A tyrosine on one of the target's helices offers a binder both an aromatic ring and a hydroxyl group. Around it lie hydrophobic side chains, strands, loops and a few charged residues. The target is the sulfurtransferase complex subunit TusB from Psychromonas, and the binder was a helical minibinder of 81 residues.

Target sequence: MILHTVNRSPFSSYALSDCIKQLGDTDIVLLLSDAVIASAANSELHDKLLQLHENKRLFVLAADVDARAIEVKLGKVIDYSEFVALTVQCKSQLNWT

Starting binder: GPAEIVAEVQRKLDFLVRFVTQEAGDAIRLLRRQARAAGSSGPVRRSFLRKARDVSEQAAGVLELARRRLSELLERKLAQQ

Modelled complex:
Amino acid sequence: MILHTVNRSPFSSYALSDCIKQLGDTDIVLLLSDAVIASAANSELHDKLLQLHENKRLFVLAADVDARAIEVKLGKVIDYSEFVALTVQCKSQLNWT
Amino acid sequence: GPAEIVAEVQRKLDFLVRFVTQEAGDAIRLLRRQARAAGSSGPVRRSFLRKARDVSEQAAGVLELARRRLSELLERKLAQQ
């Protein structure tokens, strides 16, 4: 299980789509910074993000959601403590920019 | 081996310090911008400033939690050698 972090919007970067293409079957995705908009907005990645959401593999950082006033529709909202827990639990971590 | 375990735990700590610090800074900056944009709306301005303080306090506390949890992880992995 690898923790993938993405910090660019899917509307301005291929980082999220590239991440999704390389996910292993048990890997998880955490949306950070501008990437959190993918949790609320329709994008071409919606169906894939919905699959991750339904399988409890998609997470969104609360601080970034609050800072951007986003209503989260996809992914579990987590705080920094939960971010630490995911990093400890996963074998390794990859950041997509 | 032991050196590989230490390196793994160090990478996790470096990753967390980097991203918690950077993401908290980014979120705080945006919240303070929203507070300034609220102008004379006192309650709205104070709400954004409170959220920025909450982010700051949470980030500082969680980095200490990270150091403790990763120290525990290191001990467990070395004991499994």

Every structure and outcome described here was computed, and none was checked by experiment.

At the start, the binder's first helix made most of the contacts, from K12 through to Q34, while its second helix lay against target residues including Y80, V84 and V88. Each candidate was made from the best design so far, called the template, and compared with it.

The first candidate, F15Y, ranked lower than the starting design. On the binder's first helix, F15 had rested against target T5, F83, T87 and Q93. Tyrosine made a hydrogen bond to T5 and reached target N95 but gave up T87, and binder D26 lost its salt bridge to target R68. The new hydrogen bond apparently did not make up for the altered fit.

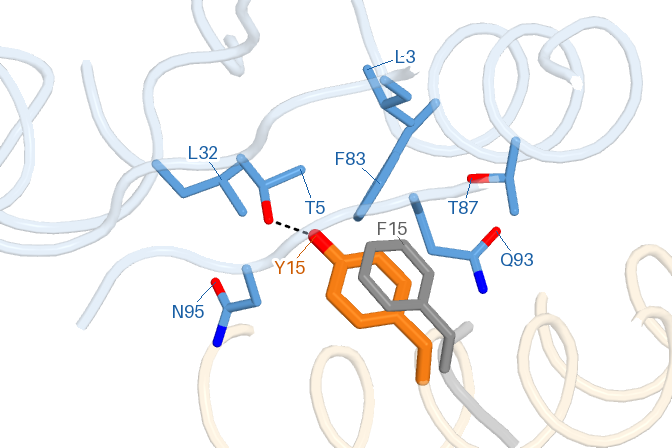
F15Y, with the old side chain in gray, the new one in orange and target residues, including T5, F83, T87 and Q93, in blue. These views use one predicted model apiece and draw its polar contacts as dashes; a bond that most other predictions lack is treated as absent in the text.

Q58R, on the second helix, came out ahead in the prediction and became the template. Glutamine had leaned on target Y80, whereas arginine found no steady partner. The binder's D26, A27 and L31 also lost contacts, so the modelled interface does not explain the gain.

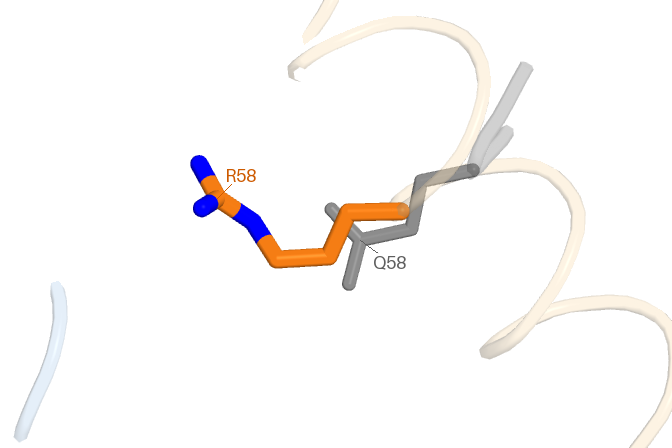
Q58R, with the old binder overlaid on the new pose and no target residue near enough to draw.

With E8W/F19L, the ranking was essentially unchanged, and the template was kept. Binder E8 had only grazed target K91, and tryptophan formed a hydrogen bond to its backbone. At binder position 19, phenylalanine had contacted target L32, L61, Y80 and F83, while leucine kept F83 and shifted toward T5 and N95. The two mutations may each have been neutral, or they may have cancelled out.

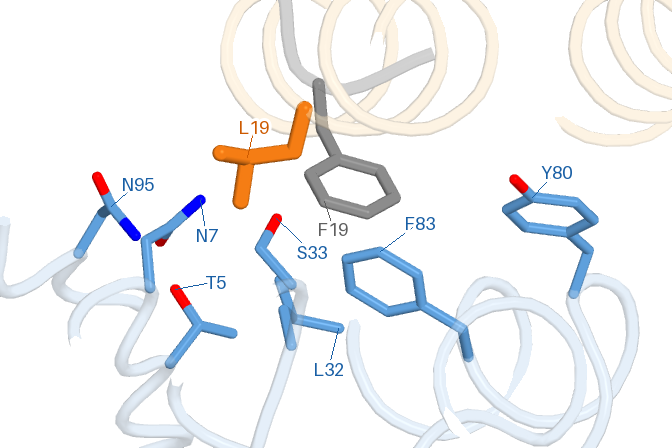
F19L among target T5, L32, Y80, F83 and N95.

L16I/F19I also ranked about level and was not carried forward. Isoleucine at binder position 16 met the same target residues as leucine had: F83, V84 and T87. At position 19 it kept target L32 and F83 but let go of L61 and Y80. An aromatic ring at 19 therefore seemed dispensable, at least in these pairings.

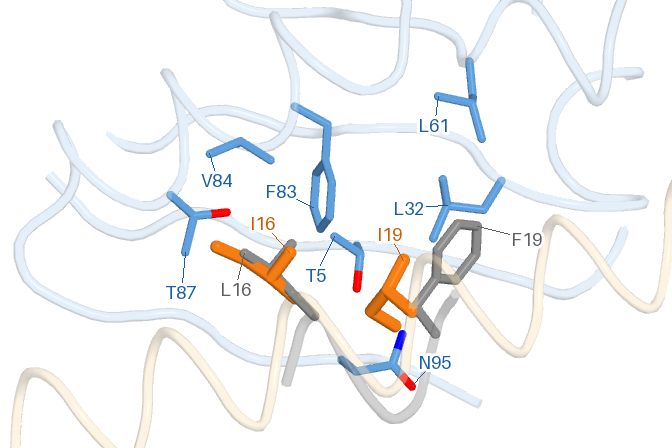
L16I/F19I beside target L32, L61, F83, V84 and T87.

Predicted binding was far weaker with K12Q. The binder's lysine had lain against target T87 and formed hydrogen bonds to Q93 and to the backbone of T87 and C90. With glutamine, the binder could no longer be placed on the target with confidence. Lysine's long chain ends in a charged group that can donate to several oxygens at once, which a shorter, neutral amide probably could not match.

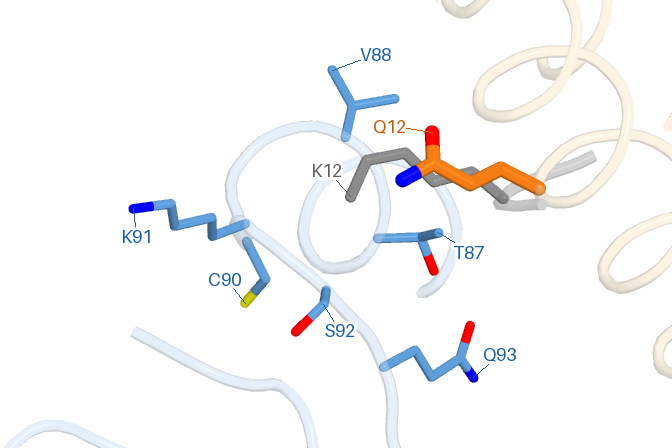
K12Q near target T87, C90, K91 and Q93.

The pair F15M/F19W was computed to be unfavorable. Methionine kept the contacts that binder F15 had made with target F83, T87 and Q93, and exchanged T5 for N95. Tryptophan at 19 stayed on target L32 and F83 but traded L61 and Y80 for the more polar N7 and S33. Either mutation could have been responsible.

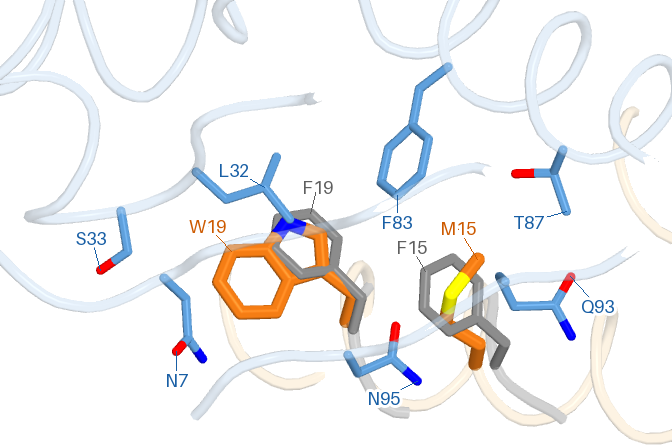
F15M/F19W with target N7, L32, S33, F83, T87, Q93 and N95.

V20L/L65D came out behind in the prediction. Binder V20 had only brushed target Y80, and the larger leucine settled against both Y80 and F83. On the second helix, aspartate lost the contact L65 had made with target S81, while binder R69 and L73 came away from target V84 and V88. A loosened second helix may have outweighed the added packing, though neither mutation was tried alone.

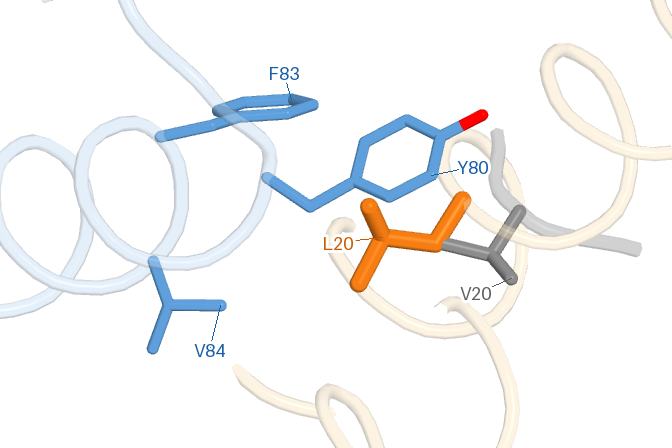
V20L next to target Y80, F83 and V84.

K12S ranked far lower than the template. As with glutamine, the prediction gave no reliable arrangement of the complex. Serine can form hydrogen bonds, but it is presumably much too short to span the gap that lysine had crossed to the target backbone at T87 and C90.

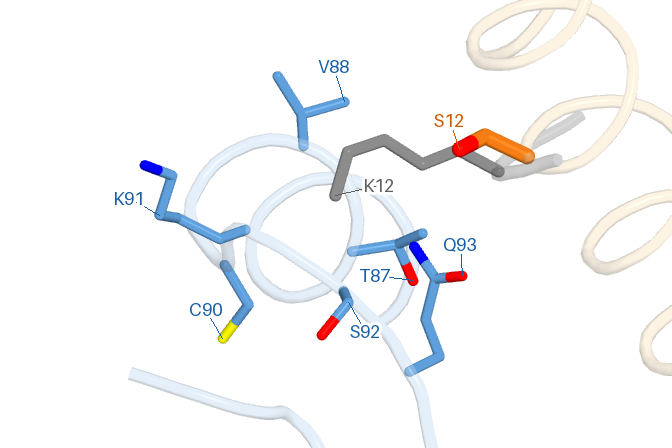
K12S and the target stretch that includes T87, C90, K91 and Q93.

F15T was computed to be strongly unfavorable. Where the binder's phenyl ring had covered target T5, F83, T87 and Q93, threonine made only glancing contact with Q93 and N95. Its neighbors suffered too, as binder K12 lost its hydrogen bond to target Q93 and binder L16 left target T87. The small, branched side chain likely left much of the ring's space empty.

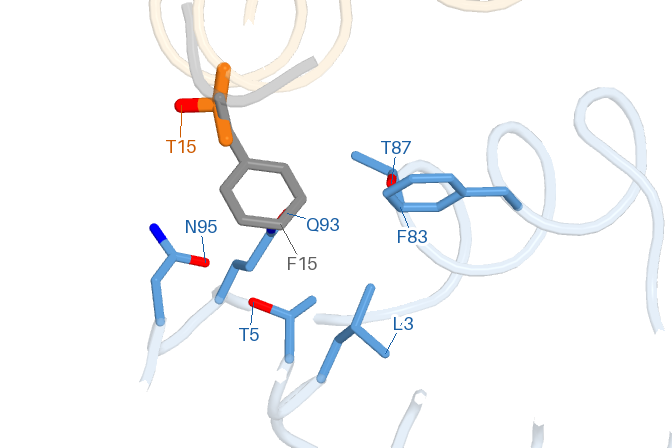
F15T surrounded by target T5, F83, T87, Q93 and N95.

L16P fell far behind in the prediction. The binder's leucine had sat against target F83, V84 and T87, and with proline no dependable pose emerged. Proline lacks the backbone NH that a helix needs for its hydrogen bonds, so it may have distorted the segment that also carries binder K12 and F15.

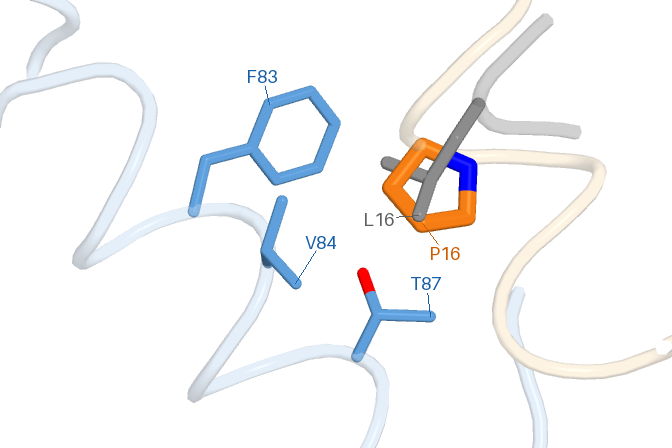
L16P facing target F83, V84 and T87.

On its own, L16I ranked lower. Isoleucine again kept all of leucine's partners, but binder K12 lost its bond to target Q93 and binder F15 lost target T5, despite some gains farther along the helix. Branching close to the backbone may have nudged these neighbors. Since the same mutation had ranked level when paired with F19I, its cost seemed to depend on context.

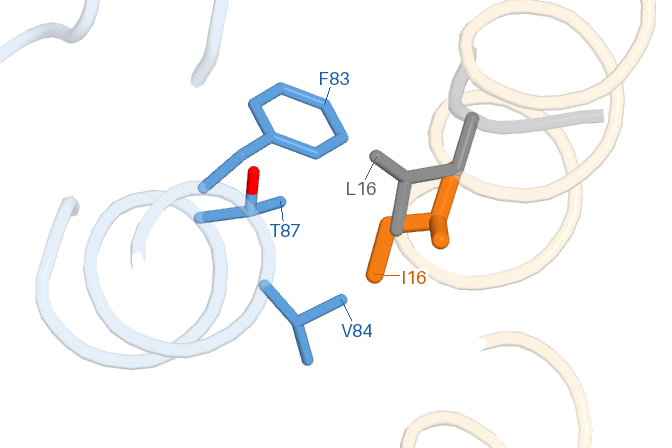
L16I against target F83, V84 and T87.

Predicted binding was stronger with E23D, which joined Q58R in the template. The binder's glutamate had formed a hydrogen bond to target S33. Aspartate, one carbon shorter, bonded to the S33 backbone and to target Y80, and also packed against that tyrosine. Nearby, the backbone of binder A24 gained a hydrogen bond to Y80, although binder F15 and F19 shed some packing. Both acids sat close to the like charge of target D64, so the benefit probably came from a closer fit around Y80.

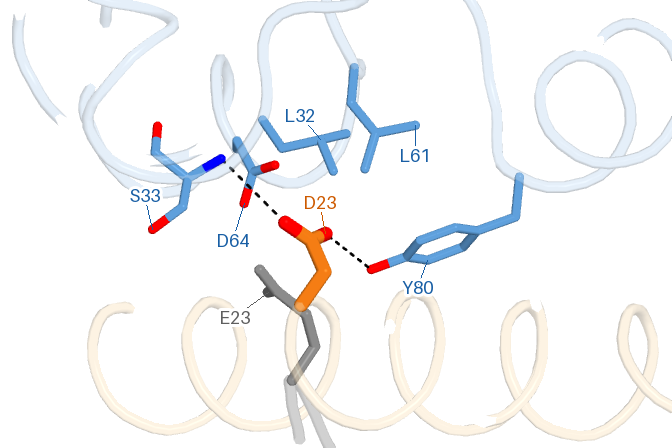
E23D among target L32, S33, L61, D64 and Y80.

L30D ranked far below this new template. Toward the end of the binder's first helix, leucine had lain across target A67 and R68, and aspartate held on to neither. An acid near an arginine might suggest a salt bridge, but none appeared, and binder K12 and D23 each lost a hydrogen bond to the target backbone. This spot seemed to call for nonpolar packing, which alanine and the carbon chain of arginine can both provide.

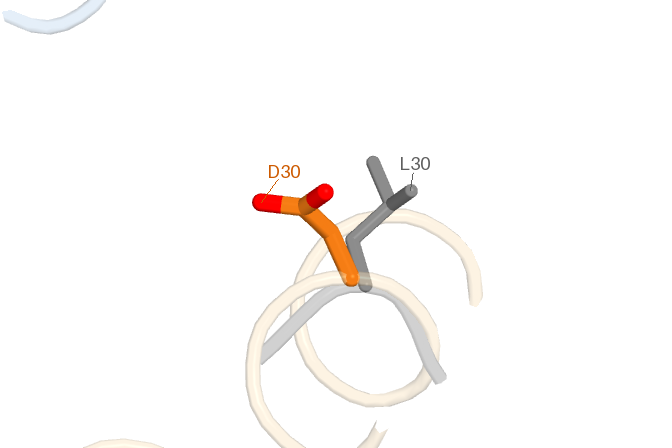
L30D, with the old binder superimposed on the new pose and no target residue within drawing range.

For L70W, predicted binding was much weaker. Leucine on the binder's second helix had touched target V88, while tryptophan made no lasting contact. The first helix was affected as well: binder F15 lost target T5 and F83, and binder K12 lost its bond to Q93, though F15 and F19 picked up other contacts. The bulky ring may have shifted how the whole binder sat.

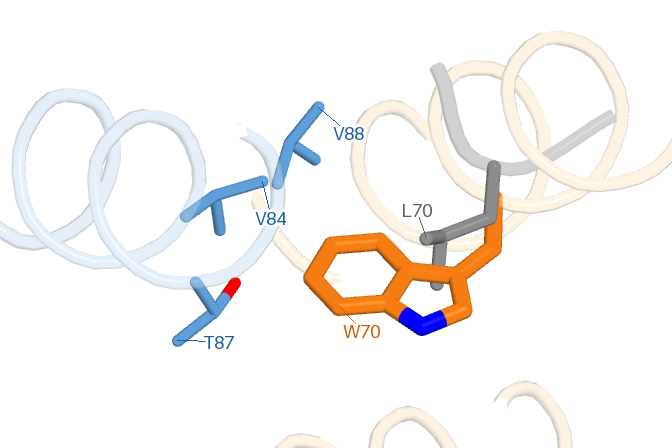
L70W near target V84, T87 and V88.

K51R/V62A was computed to be favorable, and both second-helix mutations entered the template. Binder K51 had had no stable partner, whereas arginine formed a salt bridge with target D66. Binder V62 had contacted target Y80, S81 and V84, and alanine kept only Y80. Elsewhere, binder F15 reached target L94 and binder L65 returned to target S81. The gain could reflect the new charge pair, the smaller side chain or both.

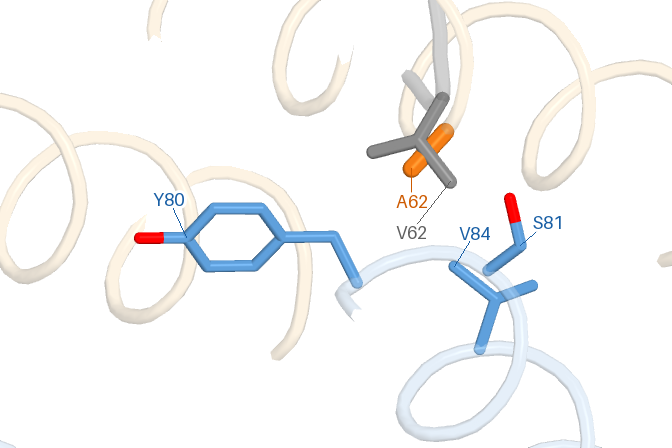
V62A beside target Y80, S81 and V84.

F15N came out behind the updated template in the prediction. The binder's ring had been nestled among target T5, F83, Q93, L94 and N95, and asparagine engaged none of them steadily. Binder K12 also lost hydrogen bonds to target K91 and Q93. Binder F19 picked up target T5 and F83, which may have cushioned the loss.

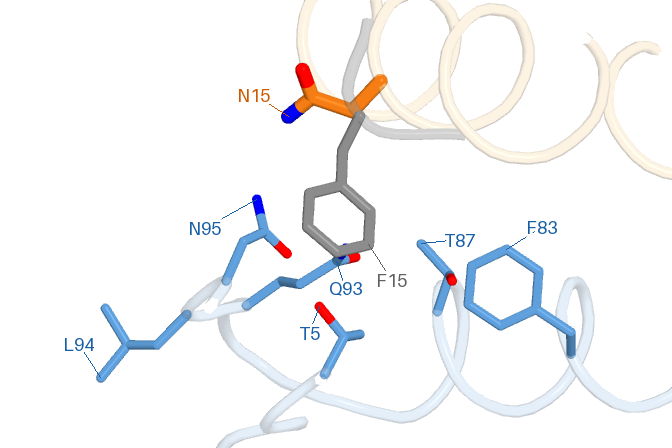
F15N with target T5, F83, T87, Q93, L94 and N95.

K12L ranked lower. Leucine preserved the packing against target T87 but could not make lysine's hydrogen bonds to Q93 or to the backbone of T87, C90 and K91. This suggests that both the lysine's carbon chain and its charged tip contributed. The drop was milder than with glutamine or serine, although those had been made on an earlier template.

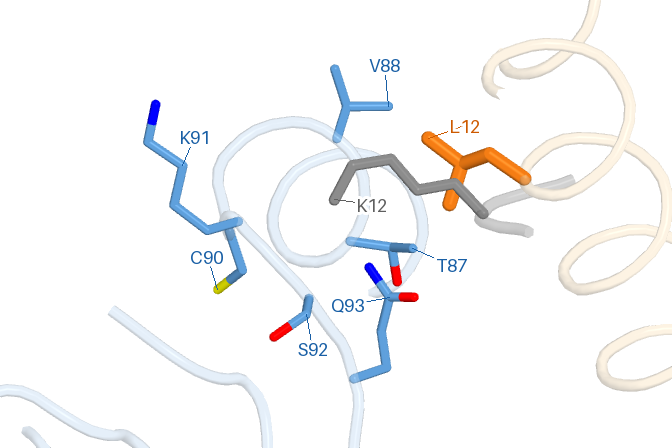
K12L alongside target T87, C90, K91 and Q93.

The best design overall carried E23D/K51R/Q58R/V62A and ranked far higher than the start. Its interface was predicted with confidence, and in it binder R58 formed a salt bridge with target D79, a contact that had been absent when that arginine was introduced.

Final binder: GPAEIVAEVQRKLDFLVRFVTQDAGDAIRLLRRQARAAGSSGPVRRSFLRRARDVSERAAGALELARRRLSELLERKLAQQ

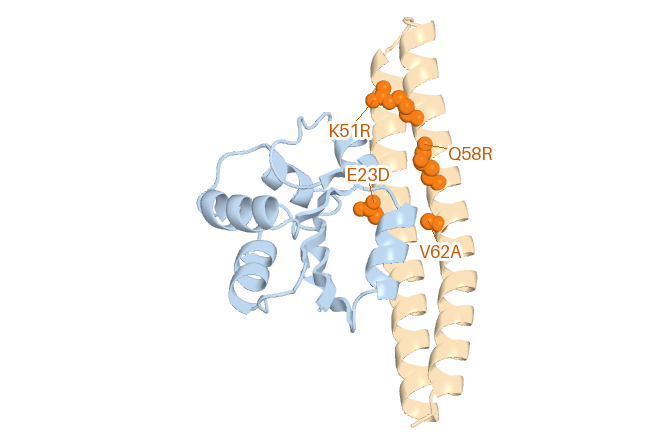
The final complex, with the target in pale blue, the binder in pale orange and the side chains that differ from the start as orange spheres.

Against this target, the predictions favored a binder anchored by its first helix. They preferred lysine at binder position 12 to reach the target backbone at T87, C90 and K91, phenylalanine at 15 to fill the space among target T5, F83 and Q93, and leucines at 16 and 30 to pack against the target's helices. Aspartate suited position 23 better than glutamate, next to target S33 and Y80. Position 19 seemed more forgiving, accepting leucine or isoleucine within paired mutations.

On the binder's second helix, the predictions favored leucine at 70 against target V88, arginine at 58 near target D79, and, as a pair, arginine at 51 facing target D66 with alanine at 62 against target Y80. They weighed most heavily against glutamine or serine at 12, threonine at 15, proline at 16, aspartate at 30 and tryptophan at 70. Even the conservative F15Y and L16I ranked lower when made alone, so near target F83 the shape of a side chain appeared to matter along with its chemical class.